Binder variants against alkyl hydroperoxide reductase subunit F

The target is alkyl hydroperoxide reductase subunit F from Bacillota.

Target sequence: MDYDLIIVGAGPAGMTAGVFAARKGLKTAIVTKDVGGQVNWTTDIENYMGFQEIDGQALMEKFEIQVKELQLEEKLTPVQGIQRDGEGFRVRTEAGEELRGRAVLVCSGKRPRTLNVPGEVEFRNKGVSYCSTCDGPLFKNKPVAVVGGGNSAAKSALDLANYATEIHLISMTPLTADAILVERLNGNPKVKQHIEHTVTEIRGGPTVNRVLVEAVRSKERFEIPVQGVFIEIGLEPNVDFLGDLVERNEAGEVKIDCCCRTNVAGLYAAGDVSSVPEKQIIVAAGEGAKAAIIAWEDLLHAREPALVH

Starting minibinder: MKGLSKKTKKRIYKRLKRKMKQSDFYQGLLWQYNVLKARGGFGPKFKEVKKKLIRYYKMLFKLAIREVLKE

The two are predicted to dock like this:
Amino acid sequence: MDYDLIIVGAGPAGMTAGVFAARKGLKTAIVTKDVGGQVNWTTDIENYMGFQEIDGQALMEKFEIQVKELQLEEKLTPVQGIQRDGEGFRVRTEAGEELRGRAVLVCSGKRPRTLNVPGEVEFRNKGVSYCSTCDGPLFKNKPVAVVGGGNSAAKSALDLANYATEIHLISMTPLTADAILVERLNGNPKVKQHIEHTVTEIRGGPTVNRVLVEAVRSKERFEIPVQGVFIEIGLEPNVDFLGDLVERNEAGEVKIDCCCRTNVAGLYAAGDVSSVPEKQIIVAAGEGAKAAIIAWEDLLHAREPALVH
Amino acid sequence: MKGLSKKTKKRIYKRLKRKMKQSDFYQGLLWQYNVLKARGGFGPKFKEVKKKLIRYYKMLFKLAIREVLKE
């Protein structure tokens, strides 16, 4: 086995787990597409104890410094797949490497859901955005679309009203956002609601200049001129590389017990990828620490099963 | 980078370029930077974005160096 523990993901859960595992003497690798995950996009964090206020990128940089101070490997490449391999696991990467570990800890977090419509990929970072707090200022005095009907979409539309000339809020369903947010949307003259409509295509020249919208019931189609499209339809777990290896809940999250164990012996999950309901940074870090400690204990017991009897 | 061969430096920069292309966060910051720079490159949002971009670039660069030197 190349490693005792292979950690997938380098958000708060993955980096915390790496530090704890390395300090327990486990030969550990972190394999990740990005360092910091969704936390990098967060600003003005006020609920991570130890800091009155901290930027998400700054917080993740502090985590990375702790990781770098230890003898563990960091591999910046996406994971393609994980397979059971005898008493351990085989982890394949997009870089073409195969890593073998006694245990695997999945800390891959979540990503913004996509519409999967023409133009979405082509105009990513050319008018298509998944973060209104990050990119809203780029659309000062421009018309924008917000796609979604929940709290995230409502908050984004209201925030964008501070910058944009008009906000086209496009929701496939009636709004599911909290009543107070819906009331604020209804009271904002910049917000144009397109309820029970979908975006079918995102179009533009060098950058986005319009969206094609379709009414769910009538199938009527029309274009809305916008320079930005904010896609706020929730988050999804980063679990594609797991295939059917582990049990997942209805939201697609990796099911775990109170000890971060999945239904597969030697495979653990922590943070936002898992069924833990609390999706805060400090909880993710704590779950990562717990998972590393539990994995370390389980590896010790597996090493000496004959001595018990 | 001091003391590394020209071949090793080329491998590091090629690796870094790949990491930059694959990083959603870096590409998002780069988009913000380019738009704000084209508008004159002033103001608190531009300064924030530029700082974040440089910090993340440096982190990716260090990781690219470590990966190449381990090969």

All structures here, and the effects judged from their interfaces, are computed rather than measured.

1. Q: With the starting binder as the baseline, what does Trp31Tyr in its second helix do?

A: The predicted effect is negative. Binder Trp31 lies against a patch including target Lys126, Gly127, Leu138 and Phe139, and hydrogen-bonds to the backbone of target Asn125. The candidate cannot be placed reliably, so its contacts are unknown, but tyrosine's smaller ring probably covers this patch less well.

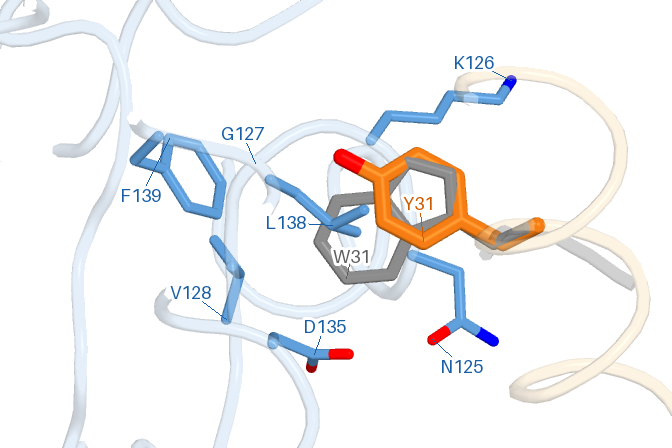
Trp31Tyr, with the old side chain gray, the new one orange, and target residues including Asn125, Leu138 and Phe139 blue. These views use one predicted model apiece and draw its polar contacts as dashes; some don't hold up in repeat predictions, and the text doesn't count them.

2. Q: How does Asp24Ala, early in the second helix, fare?

A: Predicted affinity is lower. Binder Asp24 forms salt bridges with target Lys33 and Arg124. No dependable pose emerges for the candidate, but alanine has no charge to offer these basic residues, which may explain the loss.

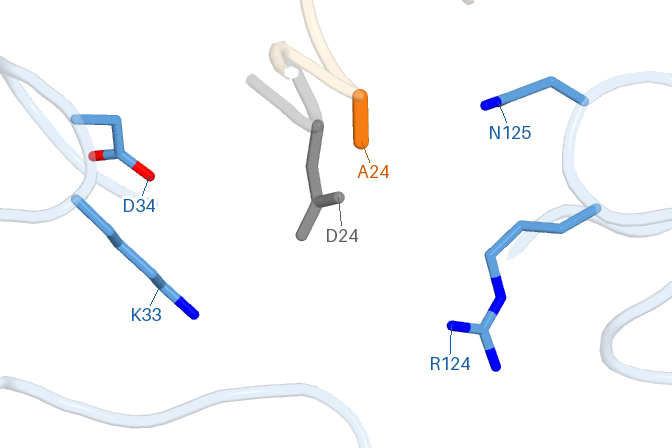
Asp24Ala beside target Lys33, Asp34, Arg124 and Asn125.

3. Q: What about Asp24Val at the same position?

A: This candidate is much less likely to bind, by the model, and its placement is uncertain. Like alanine, valine cannot pair with target Lys33 or Arg124. It also branches close to the backbone and suits helices less well, a possible reason for the larger penalty.

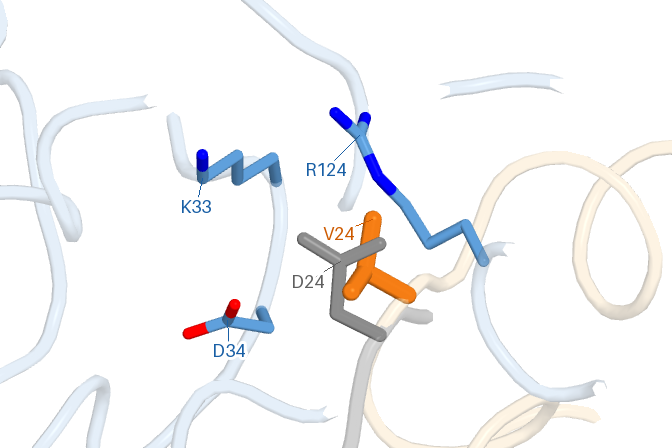
Asp24Val with target Lys33, Asp34 and Arg124.

4. Q: One residue further along, what follows from Phe25Leu?

A: The edit lowers predicted affinity. The ring of binder Phe25 rests against target Asn40, Trp41 and Gln57. Leucine is also hydrophobic but lacks a flat aromatic face, which this surface may prefer. There is no trustworthy pose to confirm that reading.

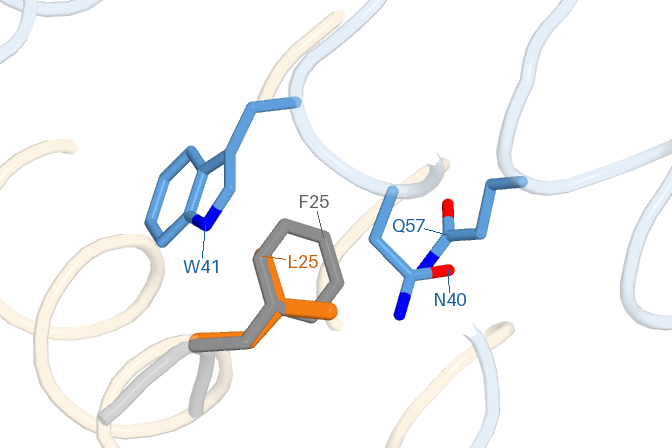
Phe25Leu near target Asn40, Trp41 and Gln57.

5. Q: What is the combined effect of Lys19Met, Phe25Gly, Gln32Ser and Lys62Gly, spread over all three helices?

A: Their predicted effect is negative. In the baseline, binder Lys19 contacts target Leu76, binder Gln32 hydrogen-bonds to target Asp135, and binder Lys62 only grazes target Lys68. Serine may be too short to replace glutamine, while glycine removes the ring at position 25 and tends to loosen helices. The new arrangement is unresolved, and no single edit can be blamed.

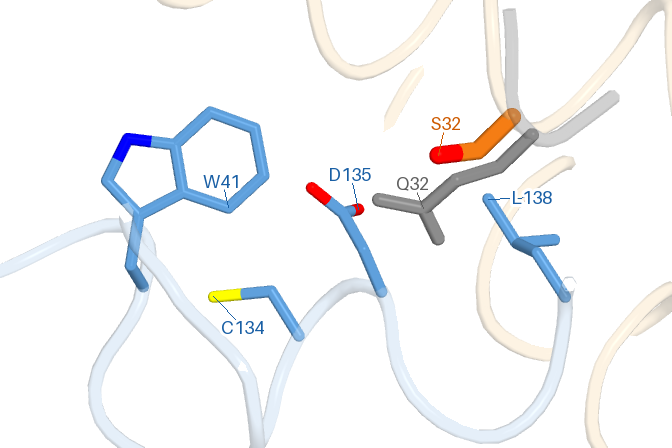
Gln32Ser among target Trp41, Cys134, Asp135 and Leu138.

6. Q: How does a candidate with Phe25Ile, Tyr56Asn, Arg66Glu and Lys70Gly compare?

A: Predicted affinity is far lower, and the complex is poorly defined. On the baseline's third helix, Arg66 and Lys70 form salt bridges with target Glu74 and Glu73, respectively. The edits remove these positive charges and could set a carboxylate against that acidic strand. The binder's rings at 25 and 56 disappear too, so several losses may add up.

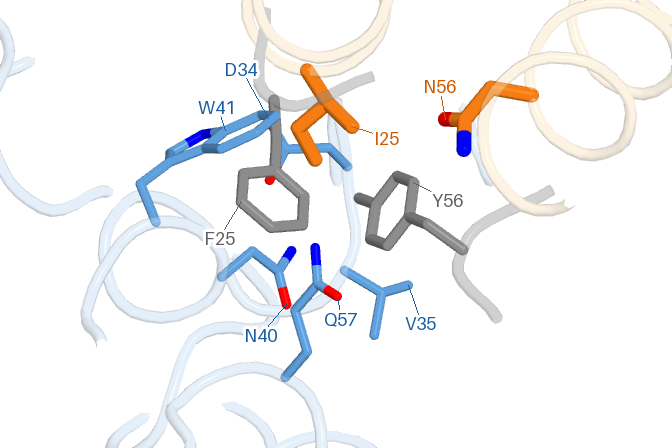
Phe25Ile and Tyr56Asn with target Asp34, Val35, Asn40, Trp41 and Gln57.

7. Q: What does Tyr56Asn do alone?

A: By the model, it makes binding less likely. Binder Tyr56 hydrogen-bonds to target Asp34 and the backbone of target Val35. Asparagine can form hydrogen bonds too, but is probably too short to reach this loop, although its actual position remains unclear.

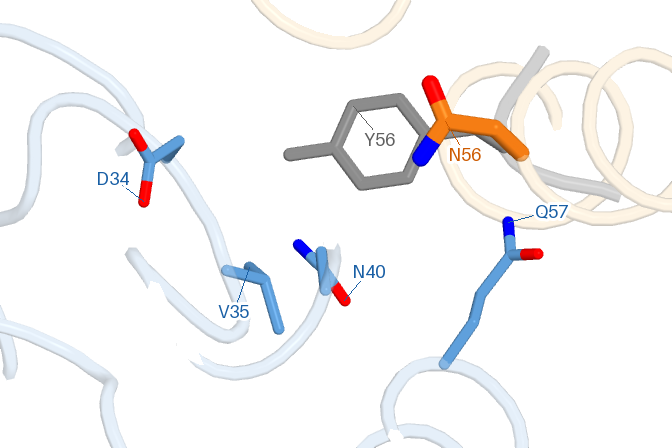
Tyr56Asn beside target Asp34, Val35, Asn40 and Gln57.

8. Q: A turn earlier on the third helix, what comes of Lys52Leu?

A: The predicted effect is strongly negative. Binder Lys52 makes a salt bridge with target Asp55 and lies along target Gln57, with a backbone hydrogen bond there as well. The candidate has no reliable bound structure, but putting a branched hydrocarbon in place of a flexible cation plausibly suits this polar spot poorly.

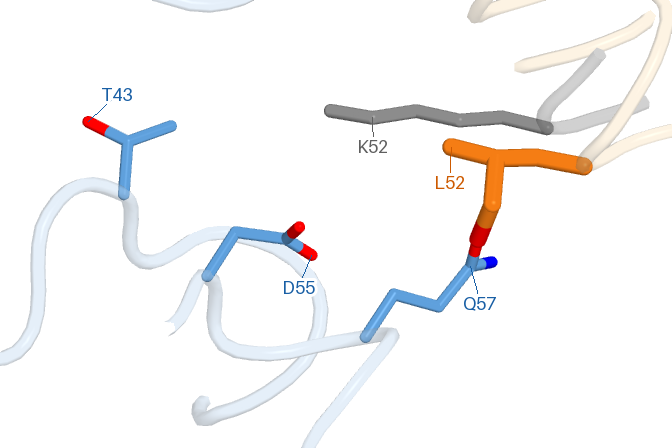
Lys52Leu near target Thr43, Asp55 and Gln57.

9. Q: How does Tyr56His compare with the baseline?

A: Predicted affinity drops sharply. Histidine keeps a ring but lacks the reach of tyrosine's hydroxyl toward target Asp34 and Val35, suggesting that aromatic character alone is insufficient. Without a credible pose, the contacts do not explain why it fares worse than asparagine.

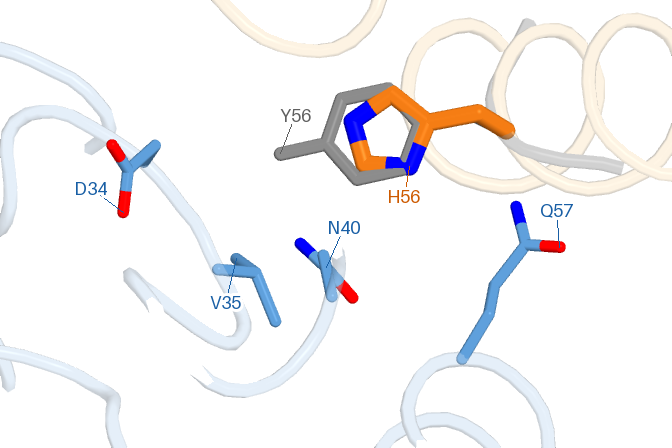
Tyr56His with target Asp34, Val35, Asn40 and Gln57.

10. Q: What happens with Phe25Asp, Lys45Arg, Met59Trp and Glu67Lys together?

A: Binding becomes far less likely, by the model. In the baseline, binder Lys45 and Glu67 hydrogen-bond to the backbones of target Cys134 and Leu76, respectively, and binder Met59 sits against target Val35 and Glu64. Tryptophan might crowd that space, while aspartate at 25 trades a ring for a charge. With the binder's placement in doubt, these causes cannot be separated.

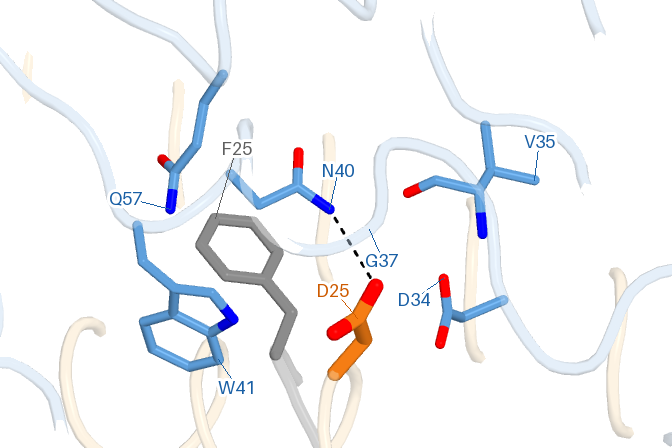
Phe25Asp among target residues including Asp34, Asn40, Trp41 and Gln57.

11. Q: What results from Ser23Lys, Trp31Thr, Tyr56Asn and Met59Pro?

A: The predicted effect is large and negative, with no convincing fit to the target. Binder Ser23, in a loop, normally hydrogen-bonds to target Asp34. The edits remove that serine and the large rings at 31 and 56, and proline may distort the third helix. Tyr56Asn was unfavorable alone, and the rest probably add to its cost.

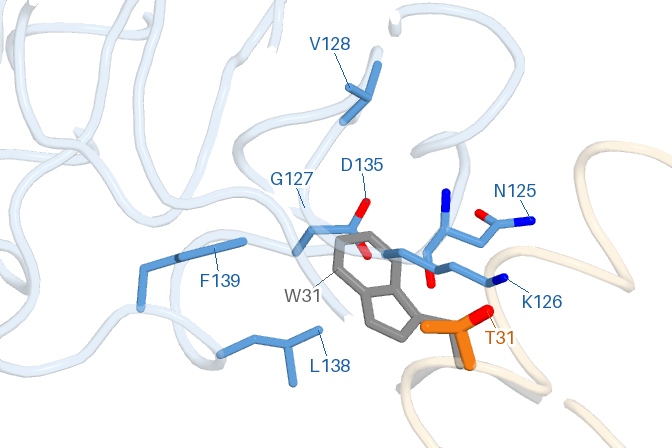
Trp31Thr laid onto the baseline's pose, with target residues including Asn125, Leu138 and Phe139.

12. Q: What does Phe25Tyr do?

A: Predicted affinity is much higher, and this candidate becomes the baseline. Binder Tyr25 keeps the ring's contacts with target Asn40, Trp41 and Gln57, and adds hydrogen bonds to Gln57 and the Asn40 backbone. The gain probably comes from a hydroxyl finding polar partners without sacrificing the existing packing.

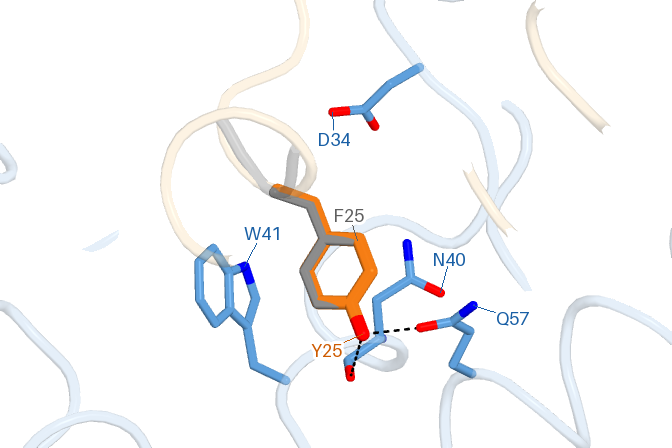
Phe25Tyr beside target Asp34, Asn40, Trp41 and Gln57.

13. Q: With Tyr25 now in the binder, how does Tyr56His fare?

A: Again the predicted effect is strongly negative. In this baseline, binder Tyr56 hydrogen-bonds to the backbone of target Val35 and leans on target Gln57. The histidine candidate cannot be positioned with confidence. Similar outcomes in both backgrounds suggest that tyrosine's length and hydroxyl matter here.

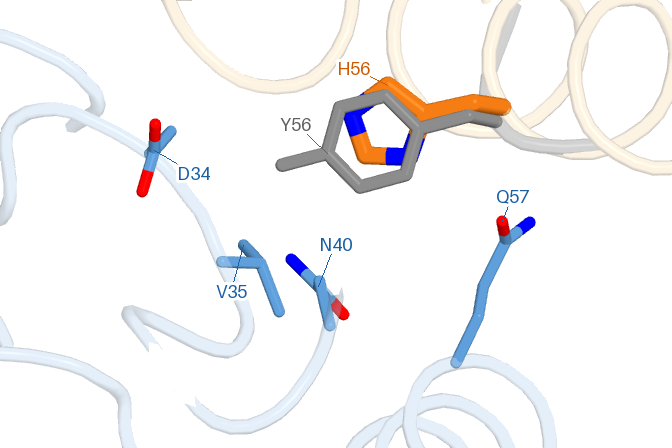
Tyr56His laid onto the baseline's pose, with target Asp34, Val35, Asn40 and Gln57.

14. Q: What is the effect of Lys19Tyr, Tyr25Phe, Gly41Asp and Lys52Arg together?

A: The candidate is much more likely to bind, by the model, and all four edits carry into the new baseline. Binder Arg52 keeps lysine's contacts, including the salt bridge to target Asp55, and adds a hydrogen bond to target Gln57, as suits a guanidinium group rich in donors. Binder Tyr19 still touches target Leu76 but loses lysine's bond to its backbone. Binder Phe25 gives up tyrosine's hydrogen bonds, and binder Asp41, in a loop, only brushes target Lys140. Unedited binder residues shift too: Arg18 bonds to the target Leu76 backbone as Glu67 lets go, Gln32 bonds to the target Cys134 backbone, and Arg55 gains a salt bridge with target Asp55 while losing its packing against target Glu61. Lys52Arg is a plausible contributor, but no candidate isolates it.

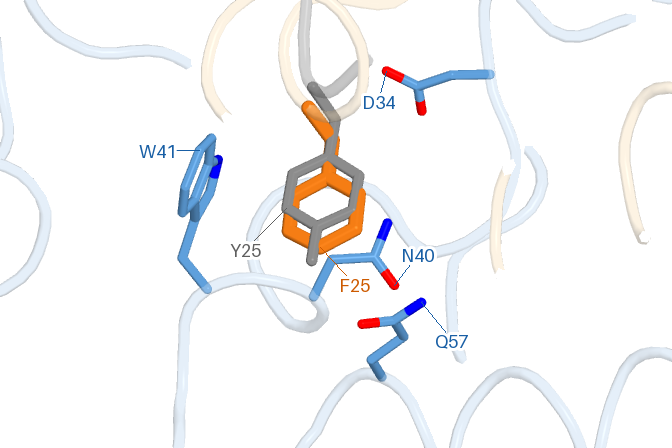
Tyr25Phe with target Asp34, Asn40, Trp41 and Gln57.

15. Q: How do Asp24Ser, Phe25His, Arg66Ser and Glu67Asp change matters?

A: Predicted affinity is far lower, so the baseline stands. Binder Ser24 loses the salt bridge to target Lys33, and binder Ser66 loses both the bridge to target Glu74 and a hydrogen bond to the target Leu72 backbone. Binder His25 still meets target Asn40 and Trp41 and hydrogen-bonds to target Gln57, while position 67 stays marginal. Elsewhere, binder Arg52 loses a hydrogen bond to target Gln57, and binder Arg55 parts from target Asp55 and Gln57. The lost charge pairs probably outweigh a new contact between binder Leu63 and target Lys68, though each edit's share is unknown.

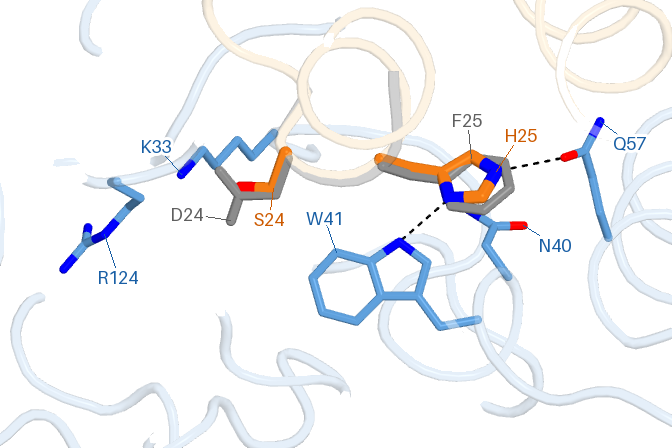
Phe25His and Asp24Ser near target Lys33, Asn40, Trp41, Gln57 and Arg124.

Candidate 14 is the best overall, with much higher predicted affinity than the start. Its net edits are Lys19Tyr, Gly41Asp and Lys52Arg.

Final sequence: MKGLSKKTKKRIYKRLKRYMKQSDFYQGLLWQYNVLKARGDFGPKFKEVKKRLIRYYKMLFKLAIREVLKE

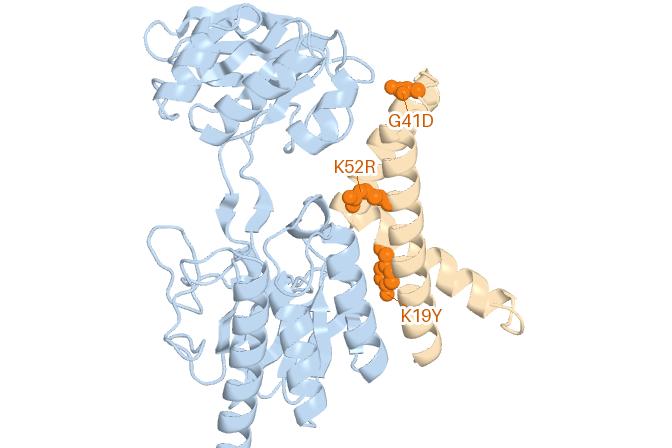
The final complex, with the target pale blue, the binder pale orange, and side chains that differ from the start as orange spheres.

For this target, the predictions favor aromatic side chains at binder positions 25, 31 and 56. Tryptophan at 31 covers the patch around target Leu138, and tyrosine at 56 reaches the target Val35 backbone. At 25, phenylalanine or tyrosine fits against target Asn40, Trp41 and Gln57. Tyrosine does better in the direct comparison, but is untested alongside the final edits.

The predictions also favor complementary charges: aspartate at binder position 24 for target Lys33, arginine or lysine at 52 for target Asp55, and probably arginine at 66 for target Glu74, though that position changes only in combinations. They disfavor replacing these charges, shrinking the rings, and, on weaker evidence, putting glycine or proline into the binding helices.